Designing a minibinder against RecX

The target was the regulatory protein RecX from Candidatus Roizmanbacteria: MDNNTNVDSSRQLSQLFNYACFYLKFRLRSKKEVIDYLKKRTKDWNDSTSLIDETIKHLEEIGLIDESKFIDWLVHSRTSVKSKGERAIRIELQKFGVESDLIDQYFSQNPVDDEALALRLLSKSWRRFSNLPEKIRFQKAINFLLRRGYSFSRAKEAYNQVKENEQ

The starting binder had 65 residues: VSFPGLSDDEVLEFALRLAAEVKEAWRRQEAQGPRAWYRAALANGMSEEEAREDLEDLLDDDDDE

Co-folded model of the target and the binder:
């Protein structure tokens, strides 16, 4: 069995790269997610911080970590599939460790049309509410939209529009 | 950075091929949603506990409503 060196910097970097690629095969990851994973896999190592930083830098260079692409993927998933408003998506991005400046930059260039999304969401879900007494219907429909990250004013606009379109 | 036993050209080719495989896996799974990611993680040797935690990070508690 060939064993030239047990643990040197070159072997450790190769191992970190393999750990990261295994983790990345399952989905796009935020930079923080990959860092946390590598810290978990190397908790028994003697000082892995510098090696992790170098590994992250290489992953960024080859496009396996791309924070802007992660943001775009998450925003698309949440707006097209779950019809979440911008506020809820911002909170989720922060949970994944995306820096606030990068989040602000993304939405300044790619604003979410909360009005259109709230209307689409409520229209798709209208059967859940349409046969309720009007006061209860309003309360439940508004709360449904608020939980999805829409403001009260946006939720009220969507409610009135869907009610008008029903007639 | 270089890997043991590989030339600089071989390291670059290895890294680019691995990146392409990862990006192809992302494309195949993009339209299938978080539960397909969970199944792929199990199929590729992630423990059930780790895969469940990963799935929970992606799911919204409101998915079933």
């Amino acid at each position: 069995m060939d064993n030239n060196t047990n643990v040197d910097s070159s072997r450790q970097l190769s191992q970190l790269f393999n750990y990261a690629c295994f983790y990345l095969k399952f989905r796009l990851r935020s930079k923080k997610e990959v860092i946390d994973y590598l810290k978990k896999r190397t908790k028994d190592w003697n000082d892995s911080t510098s090696l992790i930083d170098e590994t992250i830098k290489h992953l960024e260079e080859i496009g396996l970590i791309d924070e802007s692409k992660f943001i775009d993927w998450l925003v698309h998933s949440r707006t097209s599939v779950k019809s979440k408003g911008e506020r809820a998506i911002r909170i989720e991005l922060q949970k994944f460790g995306v820096e606030s400046d990068l989040i602000d930059q993304y939405f300044s260039q790619n604003p979410v049309d909360d009005e259109a999304l709230a209307l689409r969401l409520l229209s798709k879900s209208w059967r859940r509410f349409s046969n309720l007494p009007e006061k209860i219907r309003f309360q439940k429909a508004i709360n449904f939209l608020l939980r999805r990250g829409y403001s009260f004013s946006r939720a009220k606009e969507a409610y009135n529009q869907v009610k008008e379109n029903e007639q | 950075v270089s890997f043991p036993g590989l030339s600089d050209d071989e390291v670059l080719e290895f890294a680019l091929r691995l990146a392409a495989e990862v990006k192809e896996a992302w494309r195949r799974q993009e339209a299938q949603g978080p539960r397909a990611w969970y199944r792929a993680a199990l199929a590729n040797g992630m423990s059930e506990e780790e895969a469940r935690e990963d799935l929970e990070d992606l799911l919204d508690d409101d998915d079933d409503e």

The site on RecX comprised a helix bearing Phe17, Cys21 and Phe26, the following loop from Arg27 to Arg29, and patches around Ile62, Leu64, Arg78 and Lys82. All structures and effects described here were predicted by a model, and real binding may differ. The starting design, which the model could not place reliably on the target, served as the first lead. Edits always refer to the binder.

1. Pro4 to Ala and Ala25 to Val left predicted affinity about the same. The first freed the backbone of the opening loop and the second added bulk to helix 1, but the binder still found no dependable position on RecX.

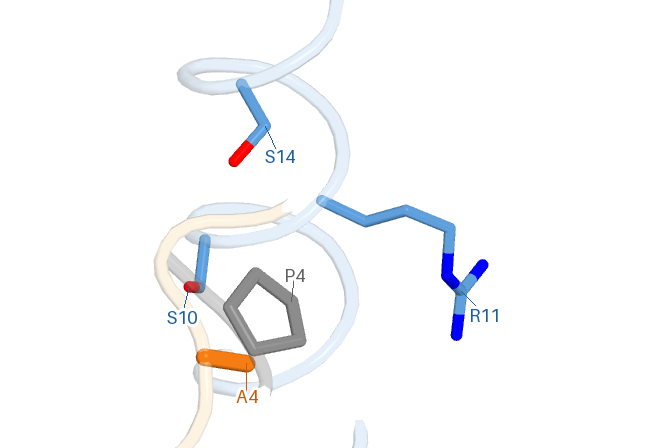
Pro4 to Ala near target Ser10, Arg11 and Ser14, with the old side chain in gray, the new one in orange and target residues in blue. Dashes in these pictures mark polar contacts in a single prediction; the description keeps to bonds found in a majority of the models.

2. Ser2 to Asn, Leu18 to Lys and Ala40 to Gln were expected to make little difference to affinity. These polar side chains, in the opening loop, helix 1 and helix 2 respectively, left the placement unresolved.

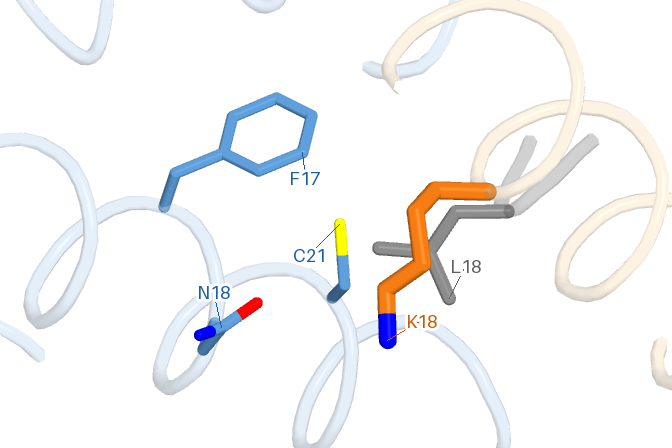
Leu18 to Lys beside target Phe17, Asn18 and Cys21.

3. With Phe3 to Tyr, Trp26 to Leu and Ala41 to Lys, predicted affinity decreased. The mutant lost a large aromatic ring from helix 1 and gained a charge in helix 2, but without a reliable complex, no contact could explain the decline.

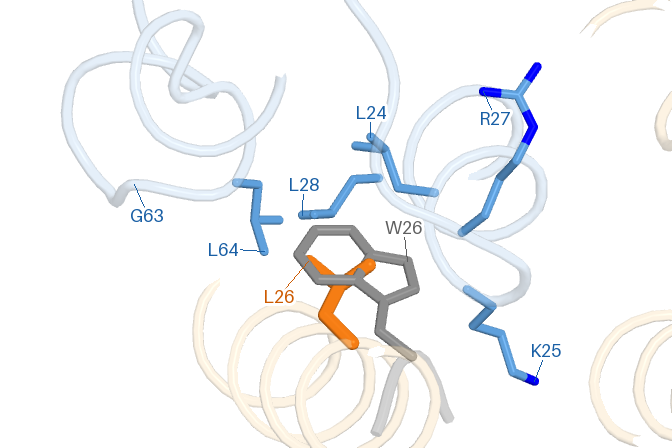
Trp26 to Leu among target Leu24, Lys25, Arg27, Leu28, Gly63 and Leu64.

4. Val11 to Arg, Leu18 to Arg and Asn44 to Gln increased predicted affinity, and this mutant became the current lead. A defined interface appeared. In helix 1, Arg18 lay against target Phe17 and Cys21 and hydrogen-bonded to target Asn18, while Arg11 had no lasting partner. In helix 2, Gln44 rested on target Phe26. Arginine's flat, hydrogen-bonding tip may suit this partly aromatic patch better than the lysine in mutant 2, though neither was tested alone.

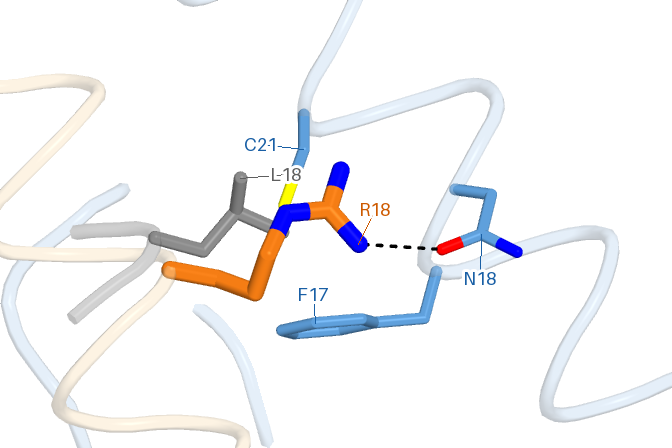
Leu18 to Arg beside target Phe17, Asn18 and Cys21.

5. Leu12 to Ala, Trp37 to Thr and Asp63 to Glu were expected to enhance affinity, and all were carried forward. Positions 12 and 63 stayed clear of the target. In helix 2, Trp37 had covered target Phe26 and hydrogen-bonded to its backbone, whereas Thr37 only grazed it. Binder Leu16 left target Ile62, but binder Gln29 bonded to the target Lys25 backbone, binder Leu55 met target Arg27, and binder Asp61 formed a salt bridge with target Lys82. Removing the bulky ring may have let the binder settle differently.

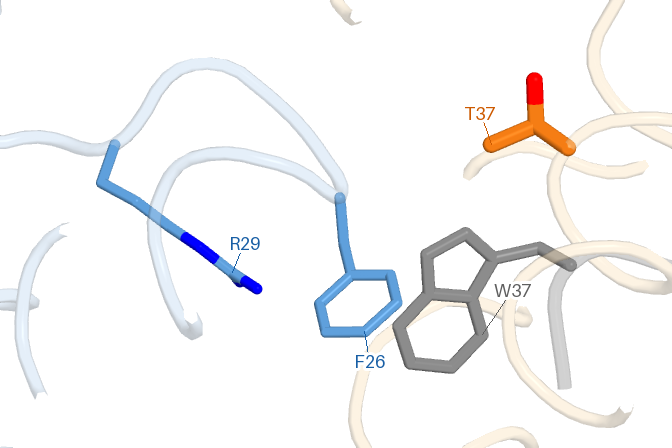
Trp37 to Thr near target Phe26 and Arg29.

6. Predicted affinity held steady after Phe14 to Tyr, Val22 to Ile and Gln29 to Glu, all in helix 1. Tyr14 reached target Phe17, and Ile22 kept valine's contacts with target Cys21, Leu24, Lys25 and Leu64. Glu29, lacking an amide donor, lost the bond to the target Lys25 backbone. Binder Asp62 gained a salt bridge to target Arg148 as Asp61 lost its own, so gains and losses may have cancelled.

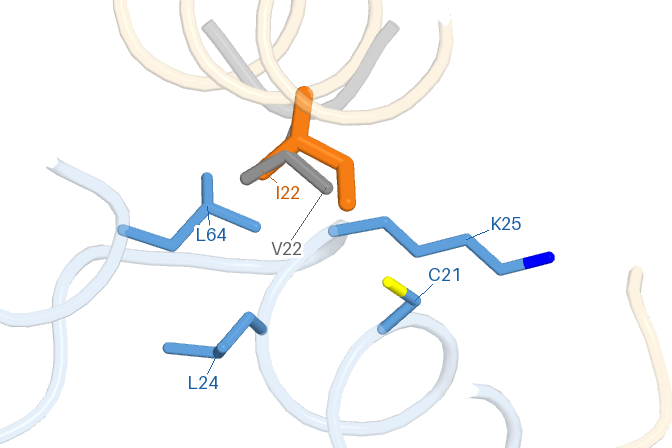
Val22 to Ile among target Cys21, Leu24, Lys25 and Leu64.

7. Asp54 to Glu, Leu59 to Ile and Asp60 to Asn had no clear effect on predicted affinity. In helix 3, Asp54 had paired with both target Arg27 and Arg29; the longer Glu54 kept the second salt bridge but held Arg27 through a backbone hydrogen bond. In the tail, positions 59 and 60 let go of target Lys82 and Val81, suggesting that these contacts were individually modest.

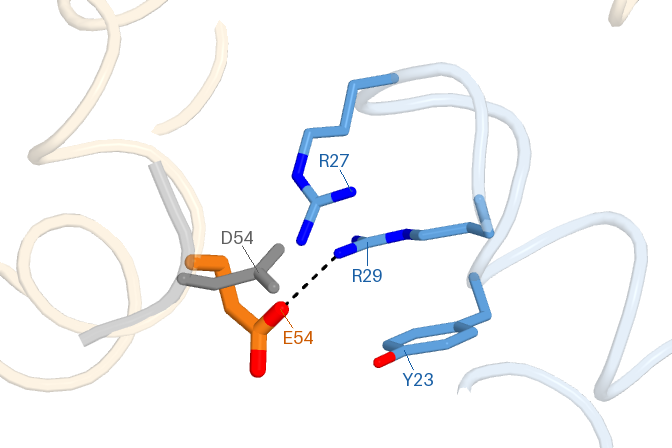
Asp54 to Glu near target Tyr23, Arg27 and Arg29.

8. Asp57 to Tyr and Asp64 to Tyr also left predicted affinity essentially unchanged. Asp57, in helix 3, had formed a salt bridge with target Arg78 while sitting close to the like charge of target Glu92. Tyr57 instead nestled against target Arg27, Trp73, Arg78 and Phe96 and hydrogen-bonded to Arg27, apparently an even trade. Tyr64 merely brushed the target.

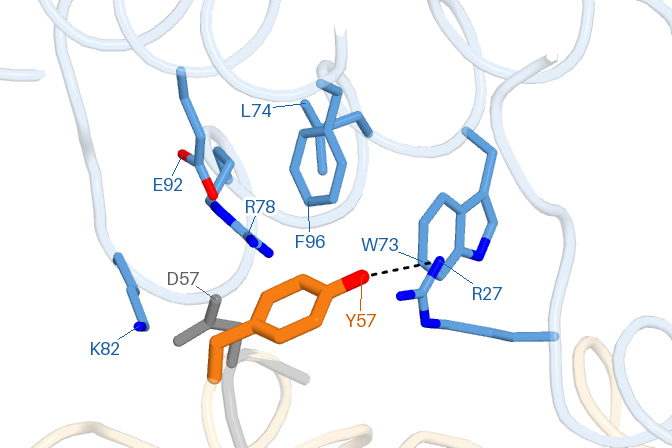
Asp57 to Tyr among target Arg27, Trp73, Leu74, Arg78, Lys82, Glu92 and Phe96.

9. Gln29 to Ile and Glu56 to Gly were expected neither to enhance nor to reduce affinity. Ile29 stayed against target Phe26 but could not bond to the target Lys25 backbone, and Gly56 gave up a faint contact with target Lys82. Salt bridges from binder Asp57 and Asp61 also disappeared. As in mutant 6, the Gln29 bond seemed dispensable.

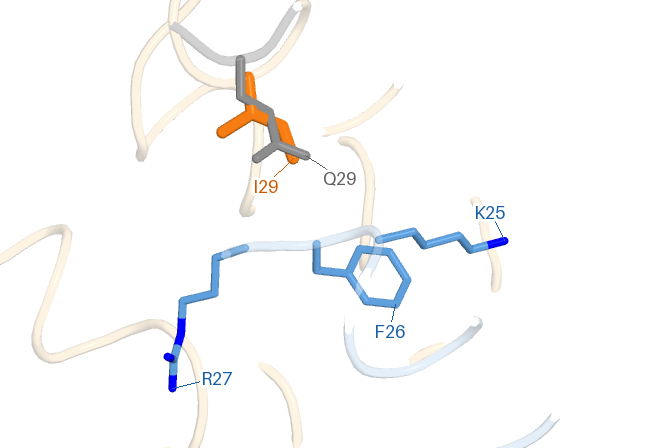
Gln29 to Ile beside target Lys25, Phe26 and Arg27.

10. Ala41 to Ile, Leu55 to Ile, Leu59 to Trp and Glu65 to Lys decreased predicted affinity. Ile41 still touched target Phe26, and Trp59 retained the backbone bond to target Lys82. However, Ile55 lost leucine's contact with target Arg27, and Lys65 lost a marginal one with target Arg128. Beta-branched residues in the helices, or a positive charge near this basic surface, could have been responsible.

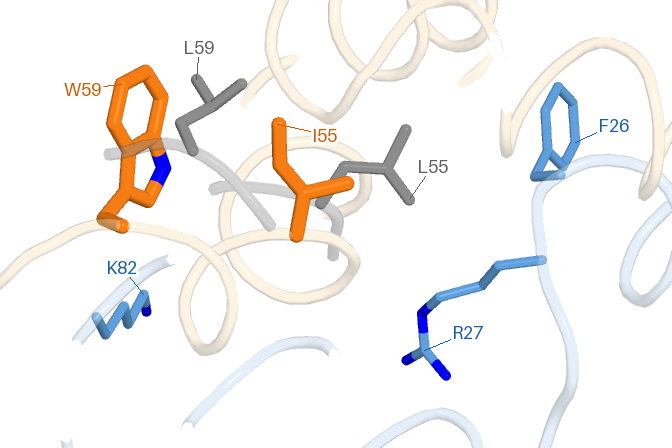
Leu59 to Trp and Leu55 to Ile near target Phe26, Arg27 and Lys82.

11. Phe14 to Gly, Trp26 to Tyr, Leu55 to Tyr and Asp61 to Trp were expected to reduce affinity. Trp26, in helix 1, had donated a hydrogen bond to the target Leu24 backbone and contacted target Leu24, Arg27, Leu28 and Leu64. The smaller Tyr26 reached only Arg27 and Leu28. The other edited positions all disengaged, costing the salt bridge to target Lys82. Losing the indole was a plausible cause, though not an isolated one.

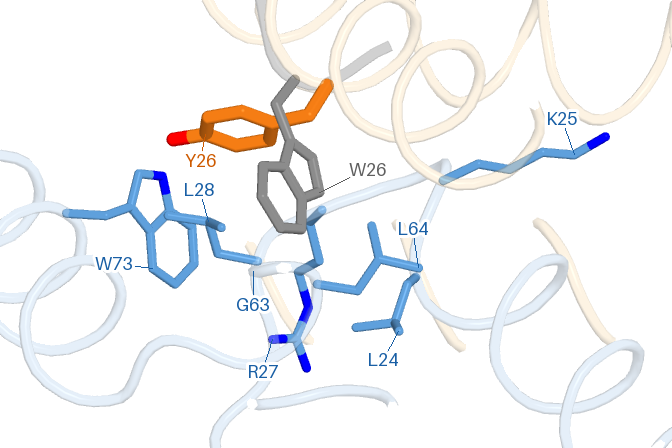
Trp26 to Tyr among target Leu24, Lys25, Arg27, Leu28, Gly63, Leu64 and Trp73.

12. Ala15 to Glu, Ala19 to Met and Met46 to Trp matched the current lead in predicted affinity. Glu15 added a hydrogen bond to target His58, Met19 kept alanine's contacts with target Ile62 and Leu64, and Trp46 spanned target Phe22 as well as Phe26. The loss of binder Lys23's bond to the target Ile62 backbone, and of the Asp61 salt bridge, may have offset these gains.

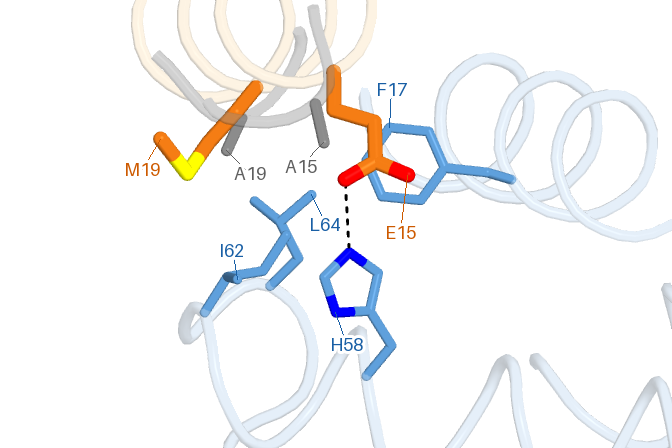
Ala15 to Glu and Ala19 to Met near target Phe17, His58, Ile62 and Leu64.

13. Predicted affinity increased with Lys23 to Arg, Glu56 to Arg, Leu58 to Gln and Asp60 to Pro, making this the current lead. Arg23 preserved the bond to the target Ile62 backbone, while Gln58 and Pro60 kept their predecessors' contacts with target Trp73 and Val81. Arg56 gained a backbone hydrogen bond to target Lys82. Elsewhere, binder Glu50 paired with target Lys40, and binder Thr37 and Met46 closed on target Phe26 and Phe22. Proline may have stiffened the tail, but no single edit could be credited.

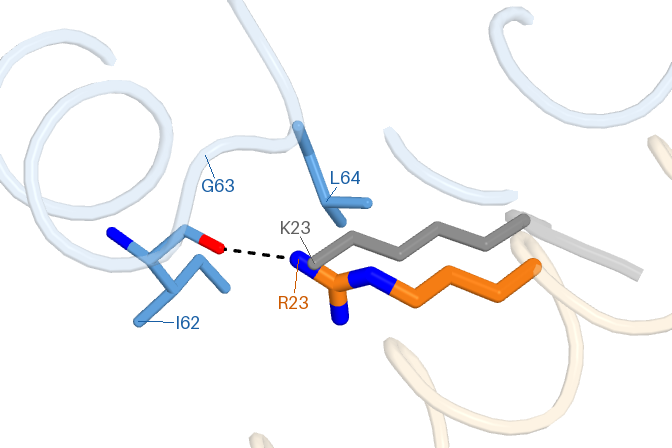
Lys23 to Arg beside target Ile62, Gly63 and Leu64.

14. Phe3 to Tyr, Ala19 to Leu, Ala25 to Ile and Ala40 to Gly were expected to reduce affinity sharply. The binder could no longer be placed reliably. Phe3 had lain along target Ser14, Gln15 and Asn18, with Ala19 against target Leu64 and Ala25 against target Lys25. Larger residues may have crowded helix 1, although Met19 had been tolerated, and glycine may have weakened helix 2.

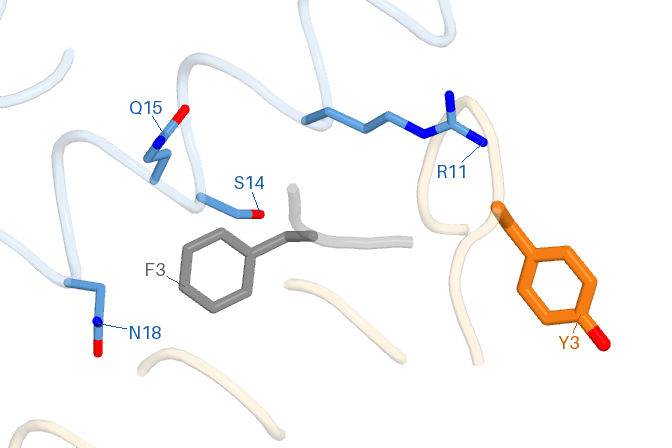
Phe3 to Tyr, overlaid on the lead's pose, near target Arg11, Ser14, Gln15 and Asn18.

15. Ala41 to Ile, Asp57 to Glu, Asp61 to Glu and Glu63 to Ile caused a large decrease in predicted affinity. Glu57 switched its salt bridge from target Arg78 to Lys84, while positions 61 and 63 lost theirs to target Lys82 and Arg148. Ile41 still met target Phe26, but binder Thr37 no longer did, and binder Val22 and Gln44 lost contact with target Lys25. Because the Asp57 and Asp61 bridges had been lost harmlessly before, crowding by Ile41, also present in mutant 10, may have contributed.

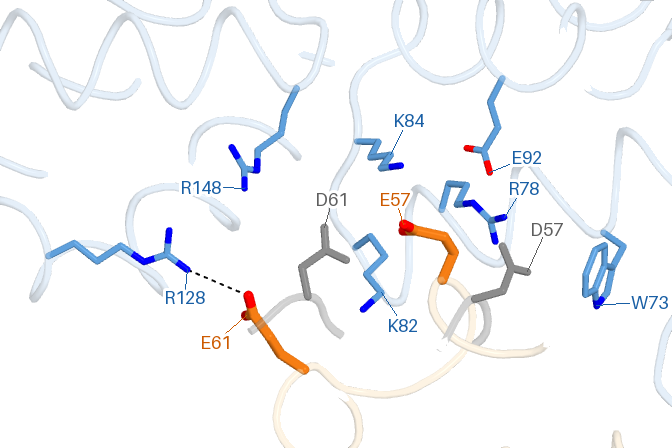
Asp57 to Glu and Asp61 to Glu near target Trp73, Arg78, Lys82, Lys84, Glu92, Arg128 and Arg148.

16. Ala15 to Ile and Ala25 to Gly were expected to enhance affinity, and both were kept. Ala15 had touched target Phe17; Ile15 also reached target His58, extending the nonpolar contact. Gly25 only skimmed target Lys25, where alanine had rested against it, possibly giving helix 1 room to settle.

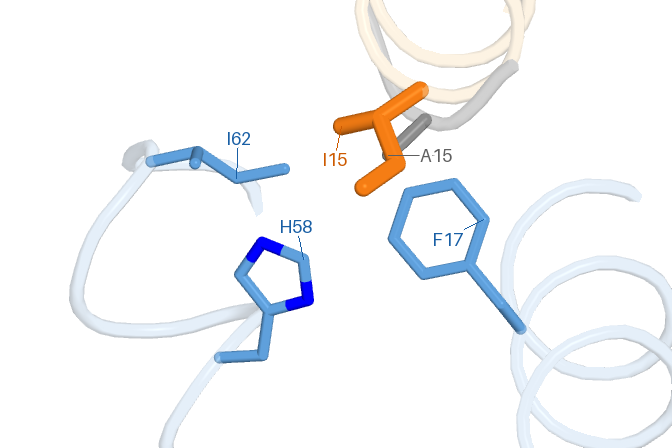
Ala15 to Ile beside target Phe17, His58 and Ile62.

Mutant 16 was the best design, with a confidently modelled interface and a predicted affinity far above that of the start. It combined the edits of mutants 4, 5, 13 and 16: VSFPGLSDDERAEFILRRAAEVREGWRRQEAQGPRATYRAALAQGMSEEEAREDLRDQLPDDEDE

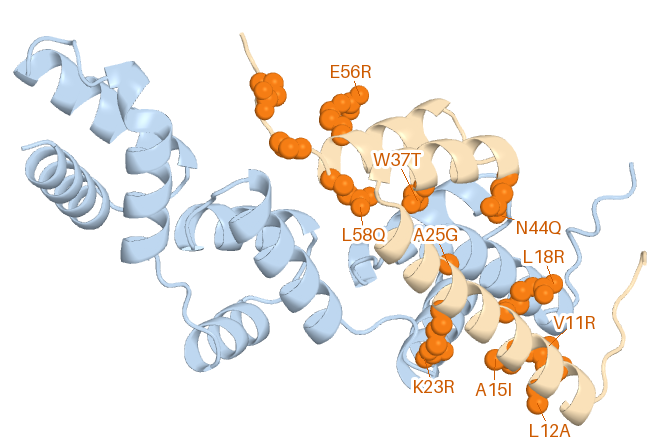
The final complex, with the target in pale blue, the binder in pale orange and side chains that differ from the start as orange spheres.

For this target, the predictions favored a helix 1 carrying Ile15 and Arg18 against target Phe17, a medium-sized hydrophobic residue at 22, a hydrogen-bond donor at 23 for the target Ile62 backbone, and Trp26 for the target Leu24 backbone and neighboring leucines. Target Phe26 was best surrounded by the binder's small Thr37 and Ala41 and flexible Gln44 and Met46. Binder acids at 50, 54, 57 and 61 complemented target Lys40, Arg27, Arg29, Arg78 and Lys82, although individual salt bridges appeared negotiable. Since edits came in groups, the cautions are inferences: the predictions argued against shrinking binder Trp26, enlarging Ala41, adding bulk at 19 and 25 together, or removing several of the tail's salt bridges at once.